Side-chain swaps in an antibody against a Vitreoscilla DUF4031 protein

Our target was a DUF4031 domain-containing protein from Vitreoscilla, or possibly one domain of it. Its site combined a long loop with neighboring helices and strands. The binding effects I describe may be plausible, but they and the structures were computed, never measured.

The target sequence: MTVWVDDMRIVKNGQDRCHLLADSWEEMHAFALQQLQLPKQRFHAASRLPHYDITWAERDRAIALGAILIHRRELVKKAHVLLAQKPFLTDEN

The starting antibody Fv: VH: QVQLQQSGAELMNPGASVKISCKSTGYTFILDLAEWVKQRPGHGLEWMGEIYPDVGVTNHNEKFKGKAIFTADASSNTAYMELSSLTSEDSAVYYCARRDEDTPGGLPYWGQGTLVTVSA VL: DVLMTQTPLSLPVSLGDQASISCRSSQTLLTFFNILNIEWYLQKPGQSPKLLIYKVSNRASGVPDRVSGSGSGTDFTLKISRVEAEDLGVYYCFQIYLRSLTFGGGTKLEIK

Computed backbone of the complex, before any changes:
């Protein structure tokens, strides 16, 4: 089970950003929310590439916690596999 | 200013194949996604499928697997759809729509449509 | 298969009327964090569709305040508070759920 981060450089709010996702929905959300402690609003649920937006500093922390850096082309392929899996629905305030 | 330009109208014989293009100008997409939509005369919009042009990953409406093939040339910012074994049911306007997956939702960019007419 | 059922098929109005268009999904479309990816498009005669609403209720750039979206569960509504000539055309709802993307059948907003 693996968490993936990409090598993108996307400037948002004056910070360099990239993407995070994982091999499963549960893995992705547990890592992002619990280990990185990202706010829920970083998740792009409407996206055809489901992911969290992370800063490059957050990416460094993710890699230190075991995430694997990959090229954005490979991240899109991981997202395609993830979308084939049905997520568990959660109630959210 | 983003503009999507589709290739021109096609008059086709049954059984032939046709390839429709959709070229993007005026915007550099970070996570480019192209959607293809069919509209038969007097009918509504029907989603056919999508492609990430930069990597070639596709997702089809099951109805159009075997009918439509999606390809792209990222260097020219052009997405393509090829329709095979044309029948009268394939006579329609075909739209491309595109968005950057790194932006808020919706399909803000649409091509002008390509009319395909399959003669009897 | 997610089905999107729009009603009414045709909605004749006078200019200045309030208009309401309904869209219903055949199943719940909730994603993680209870986000619903419901969009609305307007297609005027001879034109490509244009985005009006995304994520149920967010207006796209340039869409006037008289156009609004709402809904939850499987039931979604587009409202136009005072119909103007530029609002005439065919309205489509559109859902995105994982790898499934589906348009509603359309609602023609036209003059009585």
């Amino acid at each position: 089970m693996t968490v993936w981060v990409d090598d993108m450089r996307i400037v948002k709010n004056g910070q360099d950003r990239c993407h995070l996702l994982a091999d499963s929905w549960e893995e992705m959300h547990a890592f992002a929310l619990q280990q990185l402690q990202l706010p829920k609003q970083r998740f792009h649920a409407a996206s055809r590439l489901p992911h969290y937006d992370i800063t490059w500093a957050e990416r460094d922390r993710a890699i230190a916690l075991g995430a694997i850096l990959i090229h954005r082309r490979e991240l899109v392929k991981k997202a395609h596999v993830l979308l084939a899996q049905k997520p568990f629905l959660t109630d959210e305030n | 200013q983003v503009q999507l330009q589709q290739s021109g109208a096609e008059l086709m014989n049954p059984g032939a194949s046709v390839k429709i293009s959709c070229k993007s100008t005026g915007y550099t997409f970070i996570l480019d996604l192209a959607e293809w939509v069919k509209q038969r005369p007097g009918h509504g919009l029907e989603w056919m499928g999508e492609i990430y042009p930069d990597v070639g990953v596709t997702n089809h409406n099951e109805k159009f697997k075997g009918k439509a093939i999606f390809t792209a040339d990222a260097s020219s910012n052009t997405a393509y759809m090829e329709l095979s074994s044309l029948t009268s049911e394939d006579s329609a306007v075909y739209y491309c729509a595109r968005r950057d997956e790194d932006t808020p939702g919706g399909l803000p960019y649409w091509g002008q449509g390509t009319l395909v007419t399959v003669s009897a | 298969d997610v089905l999107m059922t729009q009603t009414p098929l045709s909605l004749p109005v006078s200019l200045g009327d309030q208009a309401s268009i309904s869209c219903r999904s055949s199943q719940t479309l909730l994603t993680f964090f209870n986000i619903l990816n419901i969009e609305w498009y307007l297609q005027k005669p001879g034109q490509s569709p244009k985005l009006l609403i995304y994520k149920v209720s967010n207006r796209a750039s340039g869409v006037p305040d008289r156009v609004s979206g709402s809904g939850s569960g499987t039931d979604f509504t587009l409202k136009i508070s005072r119909v103007e000539a530029e609002d005439l055309g065919v309205y489509y709802c559109f859902q995105i759920y994982l790898r499934s993307l589906t348009f509603g059948g359309g609602t023609k907003l036209e003059i009585k």

Numbering runs sequentially along each chain, and residues without a heavy-chain or light-chain label are the target's. Initially, heavy-chain E50 formed a salt bridge with R48 in that loop, heavy-chain CDR-H2 lay against R73 and V76, and light-chain CDR-L1 reached H29, L33 and F43. Each variant was compared with the parent sequence, meaning the best design so far.

We began with heavy-chain V55W and light-chain R99L, and the predicted effect on binding was favorable. The CDR-H2 tryptophan kept valine's contacts with R73 and V76 and added hydrogen bonds to the backbone of R72 and R73, which valine's side chain cannot make. Leucine met L83 as arginine had, without the charge. Either could have helped, although heavy-chain D54 lost its salt bridge to R72. Both swaps were carried forward.

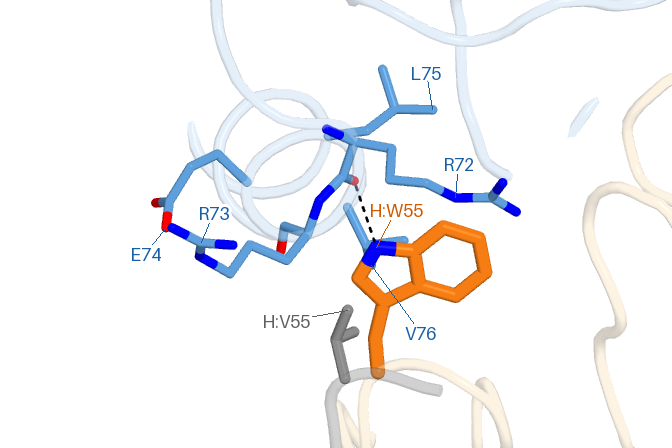
Heavy-chain V55W beside R72, R73 and V76, with the old side chain gray, the new one orange and the target blue. Throughout, dashed lines are the polar contacts of just the one model drawn; a bond that most other predictions lack is treated as absent in the text.

Heavy-chain D102Y with light-chain Y97F was a predicted step backward from the parent sequence. The CDR-H3 aspartate, though close to the like-charged D53, had a salt bridge to K12 and a hydrogen bond to H19. Tyrosine merely rested against I10 and H19, while the light-chain phenylalanine lost touch with P87. Giving up polar bonds probably cost something.

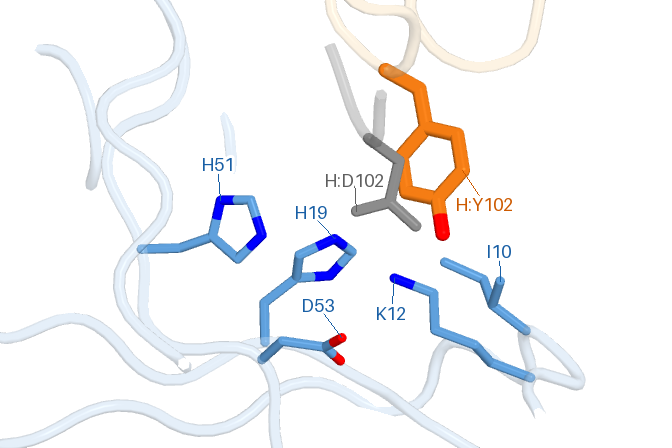
Heavy-chain D102Y among I10, K12, H19, H51 and D53.

With heavy-chain D102F and light-chain F33Y, the modelled complex seemed far more loosely bound. No reliable arrangement emerged, leaving no new contacts to read. Phenylalanine could not supply the aspartate's polar bonds, and the added light-chain hydroxyl may have fitted poorly among H29, L33, K40 and F43.

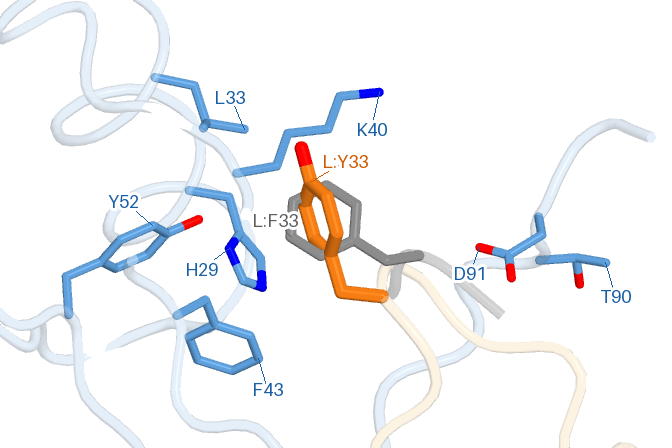
Light-chain F33Y with H29, L33, K40 and F43.

Given heavy-chain Y52F and light-chain T31S, the target was predicted to find an essentially unchanged partner. The CDR-H2 ring lost its hydrogen bond to the R48 backbone but stayed against V76. Serine gave up threonine's contact with P87, which light-chain F32 picked up. The tyrosine hydroxyl looked dispensable here, but the parent sequence stayed.

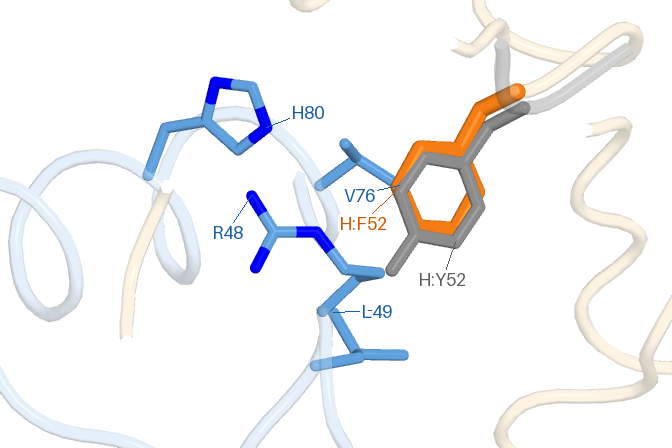
Heavy-chain Y52F near R48, L49, V76 and H80.

Light-chain T31K with light-chain I96L came out worse in predicted binding. Leucine lay against R48 just as isoleucine had, whereas lysine left P87 and found no lasting partner. Since serine had also left P87 without an overall penalty, lysine's charge or leucine's different branching may have mattered more.

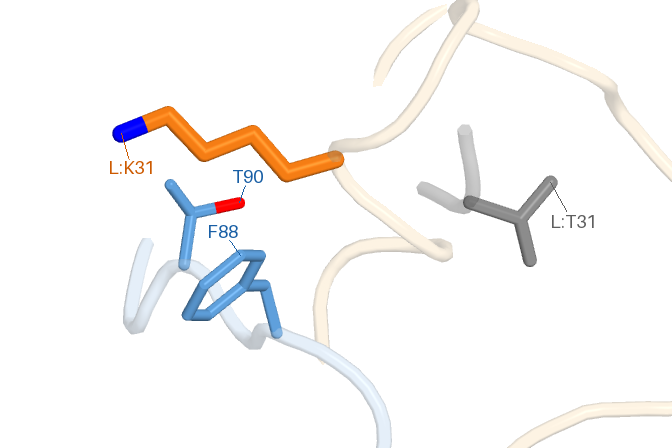
Light-chain T31K near F88 and T90, with the old binder overlaid on the new pose.

For light-chain F33H and light-chain L98Y, the computed effect was strongly unfavorable. Tyrosine preserved the CDR-L3 leucine's contacts with W25 and P87 and its backbone hydrogen bond to R48. Histidine, however, only grazed F43, where phenylalanine had nestled among H29, L33, K40 and F43. I suspect the smaller, more polar ring.

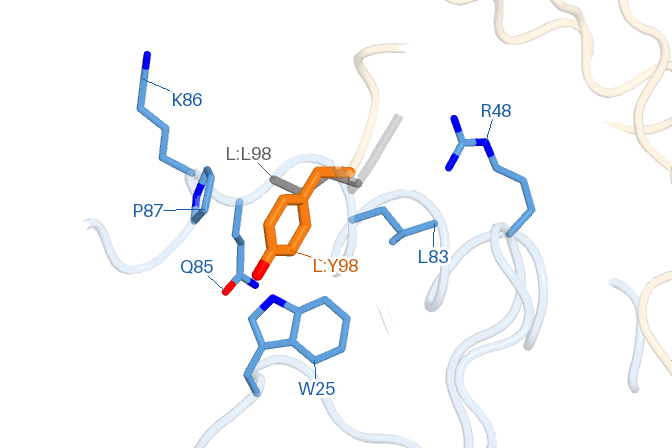
Light-chain L98Y with W25, R48, K86 and P87.

Heavy-chain L31H with light-chain F33D was a large step backward in predicted binding, and the antibody could not be placed with any certainty. The CDR-H1 leucine had touched M8, H19 and L49, so both swaps put polar groups into largely hydrophobic surroundings, a likely source of trouble.

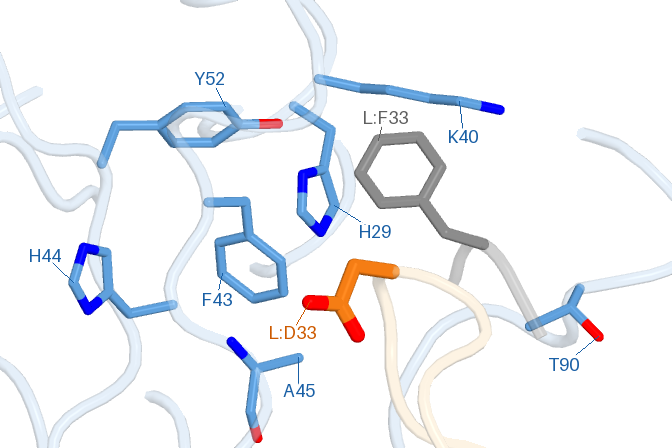
Light-chain F33D near H29, K40 and F43, with the variant overlaid on the earlier design's pose.

With heavy-chain T103D and light-chain L30H, the modelled complex seemed more tightly bound. The CDR-L1 histidine settled against L89, where leucine had only brushed P87, L89 and T90, and light-chain F32 gained contact with T90. Threonine had skimmed H44, and aspartate made no lasting contact. These small changes did not clearly explain the gain. Both swaps joined the parent sequence.

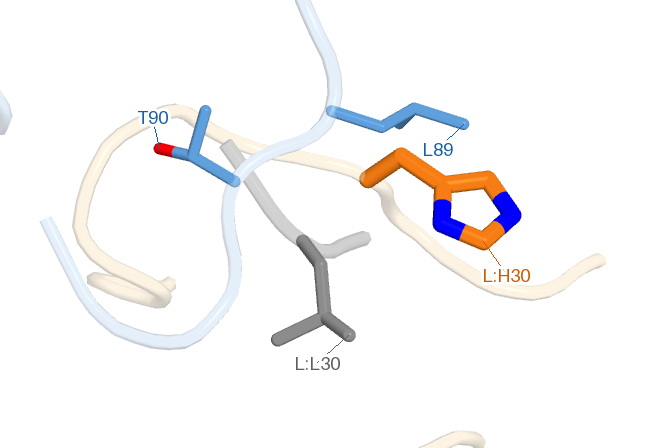
Light-chain L30H beside L89 and T90.

Heavy-chain P104E and light-chain N37R were predicted to give the target a much looser partner. The model offered no trustworthy placement. The CDR-L1 asparagine had sat against A46, and a long, positive arginine might have been awkward so near R48. The proline had no persistent target contact, but may have shaped CDR-H3.

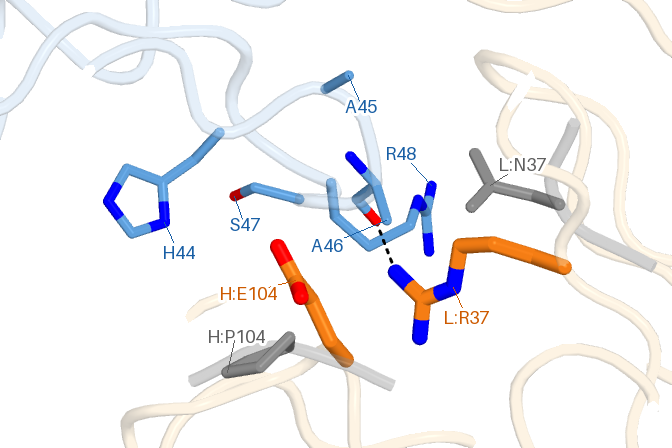
Light-chain N37R and heavy-chain P104E by A45, A46, S47 and R48.

Heavy-chain D54E with heavy-chain E101G came out better in predicted binding. The glutamate in CDR-H2, one carbon longer than aspartate, restored the salt bridge to R72. In CDR-H3, glycine gave up the old glutamate's hydrogen bonds to S47 but bonded backbone to backbone with R48 and L49, perhaps because having no side chain allowed a close approach. Heavy-chain D102 lost its K12 salt bridge, but also its closeness to D53. The credit could not be divided, and both swaps were carried forward.

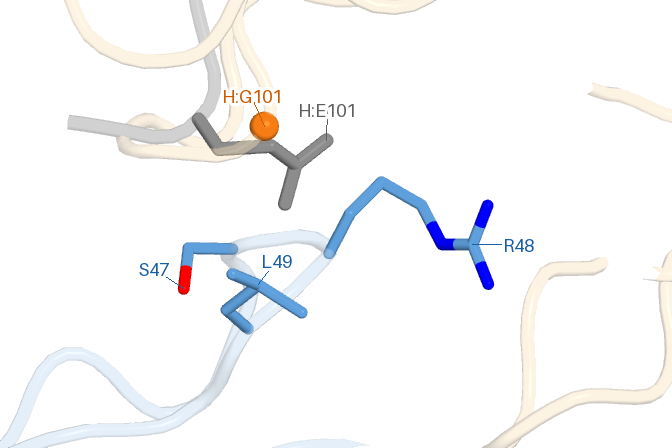
Heavy-chain E101G alongside S47, R48 and L49.

For heavy-chain G56D and light-chain N37R, the predicted effect was very unfavorable. Asparagine had been hydrogen-bonding to the A46 backbone, whereas arginine lay against R48, positive charge beside positive charge. That plausibly hurt. Neither residue at heavy-chain 56 held a target contact, though replacing glycine could have strained CDR-H2.

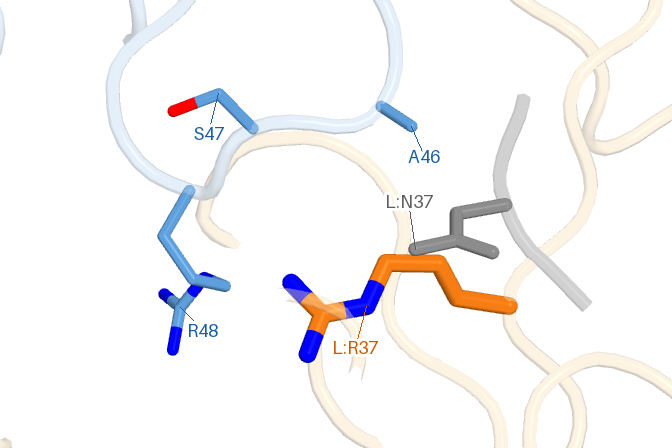
Light-chain N37R near A46, S47 and R48.

Heavy-chain Y52F with heavy-chain G101Y was a major predicted setback. The new tyrosine touched R48, L49 and V76, but the backbone bond to L49 disappeared, as did the salt bridge from heavy-chain E54 to R72. Phenylalanine kept V76 and traded L49 for H80. Because heavy-chain Y52F had seemed tolerated in an earlier background, bulk at heavy-chain 101 was the likelier cause.

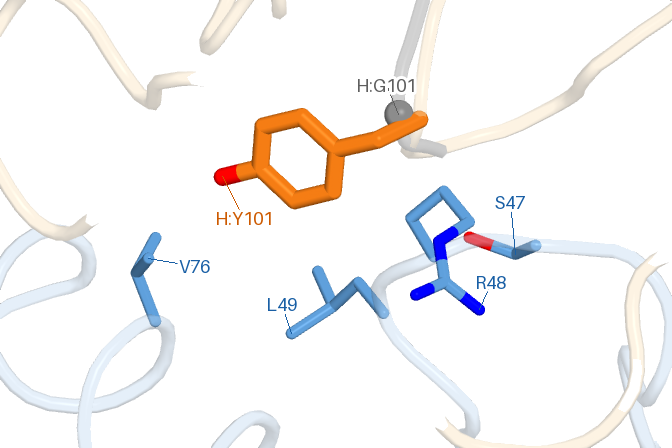
Heavy-chain G101Y with S47, R48, L49 and V76.

With light-chain N37R and light-chain I96Y, the modelled complex seemed much more loosely bound, and its geometry was left uncertain. The original residues had met A46 and R48 respectively, so two larger side chains may have crowded that loop, with arginine again bringing an unwelcome charge.

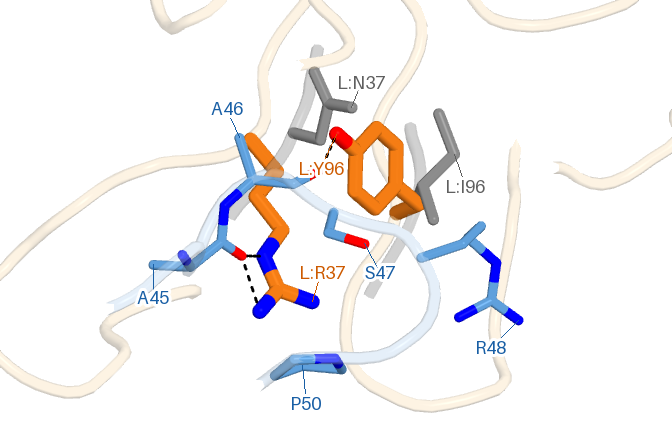
Light-chain N37R and light-chain I96Y around A45, A46, S47 and R48.

Given heavy-chain P104E and light-chain I35L, the target was expected to find a far looser partner. Glutamate touched A46 as proline by then did, and leucine kept isoleucine's contacts with F43, A45 and P87 while adding W25. Yet the antibody shifted, and heavy-chain contacts with I10, L49 and L75 were lost. Local contacts did not explain this; altered loop shape might.

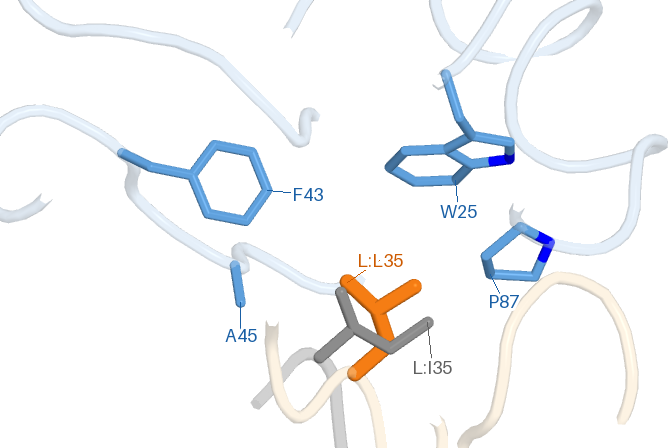
Light-chain I35L among W25, F43, A45 and P87.

Heavy-chain P53L with heavy-chain P104E came out worse in computed binding. Neither residue at heavy-chain 53 engaged the target, and glutamate lost proline's contact with A46. Heavy-chain G101 also lost its backbone bonds to R48 and L49. Proline restricts the backbone, so removing two may have loosened the binding loops.

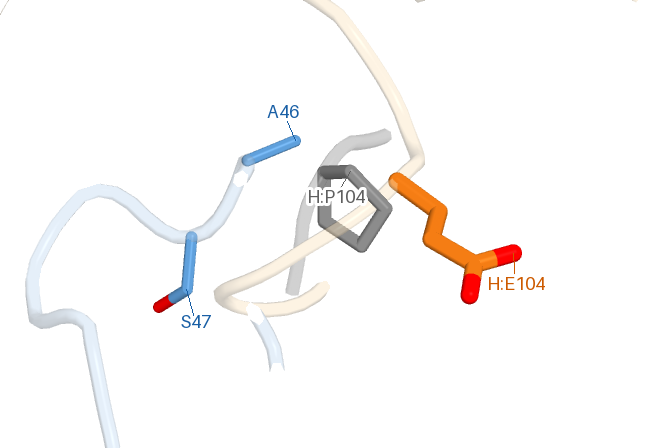
Heavy-chain P104E near A46 and S47.

For heavy-chain Y52N and heavy-chain D103S, the predicted effect was sharply unfavorable, with no dependable model of the complex. The aspartate had only grazed S47 and R48, while tyrosine had covered L49 and V76. Asparagine lacks the ring that phenylalanine had preserved, which seemed the more probable explanation.

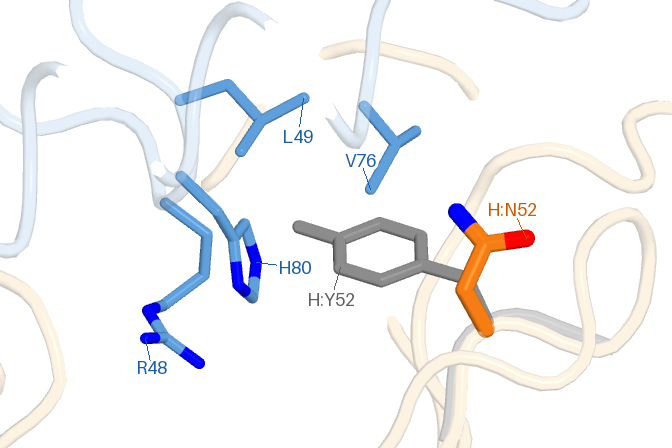
Heavy-chain Y52N near R48, L49, V76 and H80, with the variant overlaid on the earlier design's pose.

Light-chain H30D with light-chain I35V was neither a gain nor a loss in predicted binding. Aspartate let go of L89, and the shorter valine kept A45 and touched A46 but no longer reached F43 or P87. Those lost contacts apparently mattered little, which also cautioned against crediting the histidine for the earlier gain. The parent sequence stayed.

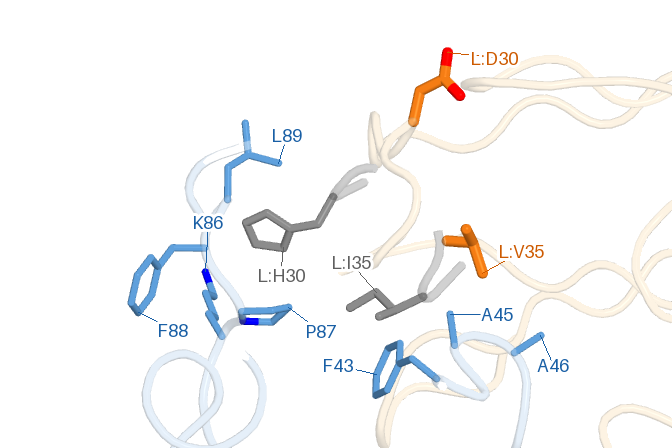
Light-chain I35V and light-chain H30D with F43, A45, A46, P87 and L89.

With heavy-chain R99Y and light-chain I35V, the modelled complex seemed far more loosely bound. Valine behaved as in the previous variant, pointing suspicion at the CDR-H3 tyrosine. It touched R48 as arginine had, but heavy-chain G101 lost its bond to L49 and heavy-chain P104 left A46. The arginine may have been supporting its own loop.

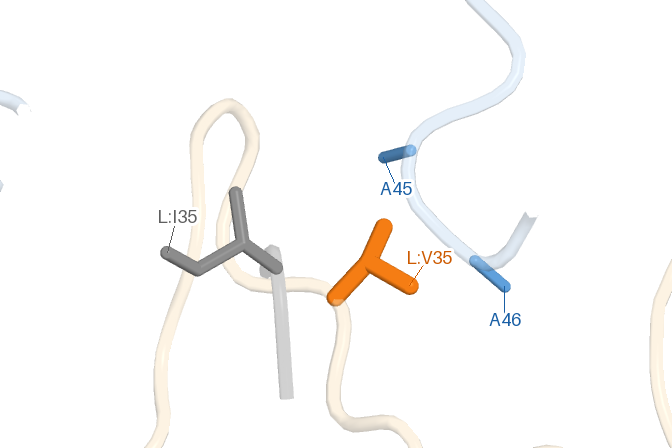
Light-chain I35V beside A45 and A46, with the old binder overlaid on the new pose.

The best design overall carried heavy-chain D54E, V55W, E101G and T103D, with light-chain L30H and R99L. Its predicted binding was far better than the starting antibody's, and its interface was modelled with confidence.

The final sequence: VH: QVQLQQSGAELMNPGASVKISCKSTGYTFILDLAEWVKQRPGHGLEWMGEIYPEWGVTNHNEKFKGKAIFTADASSNTAYMELSSLTSEDSAVYYCARRDGDDPGGLPYWGQGTLVTVSA VL: DVLMTQTPLSLPVSLGDQASISCRSSQTLHTFFNILNIEWYLQKPGQSPKLLIYKVSNRASGVPDRVSGSGSGTDFTLKISRVEAEDLGVYYCFQIYLLSLTFGGGTKLEIK

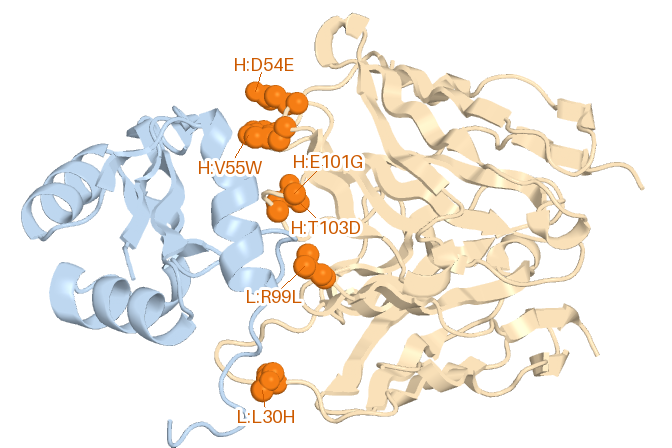
The whole final complex, with the target pale blue, the binder pale orange and side chains that differ from the start as orange spheres.

So what did this target want? Since swaps came in pairs, each preference is an inference. The predictions favored a close fit around R48, with an acid at heavy-chain 50, glycine at heavy-chain 101 for backbone pairing, and a small, neutral hydrogen-bonding residue at light-chain 37 beside A46. Along R72, R73 and V76, they favored a long acid at heavy-chain 54, tryptophan at heavy-chain 55 and an aromatic ring at heavy-chain 52. Aspartate at heavy-chain 102 suited H19 and H51. The hydrophobic patches suited phenylalanine at light-chain 33 and leucines at heavy-chain 31 and light-chain 98 and 99, while light-chain 30 seemed more forgiving.

The predictions argued against arginine at light-chain 37, more polar replacements at light-chain 33, aromatic rings at heavy-chain 99, 101 and 102, and glutamate in place of heavy-chain P104. They favored preserving the shape of the loops that met the target, even over side chains that touched more of it.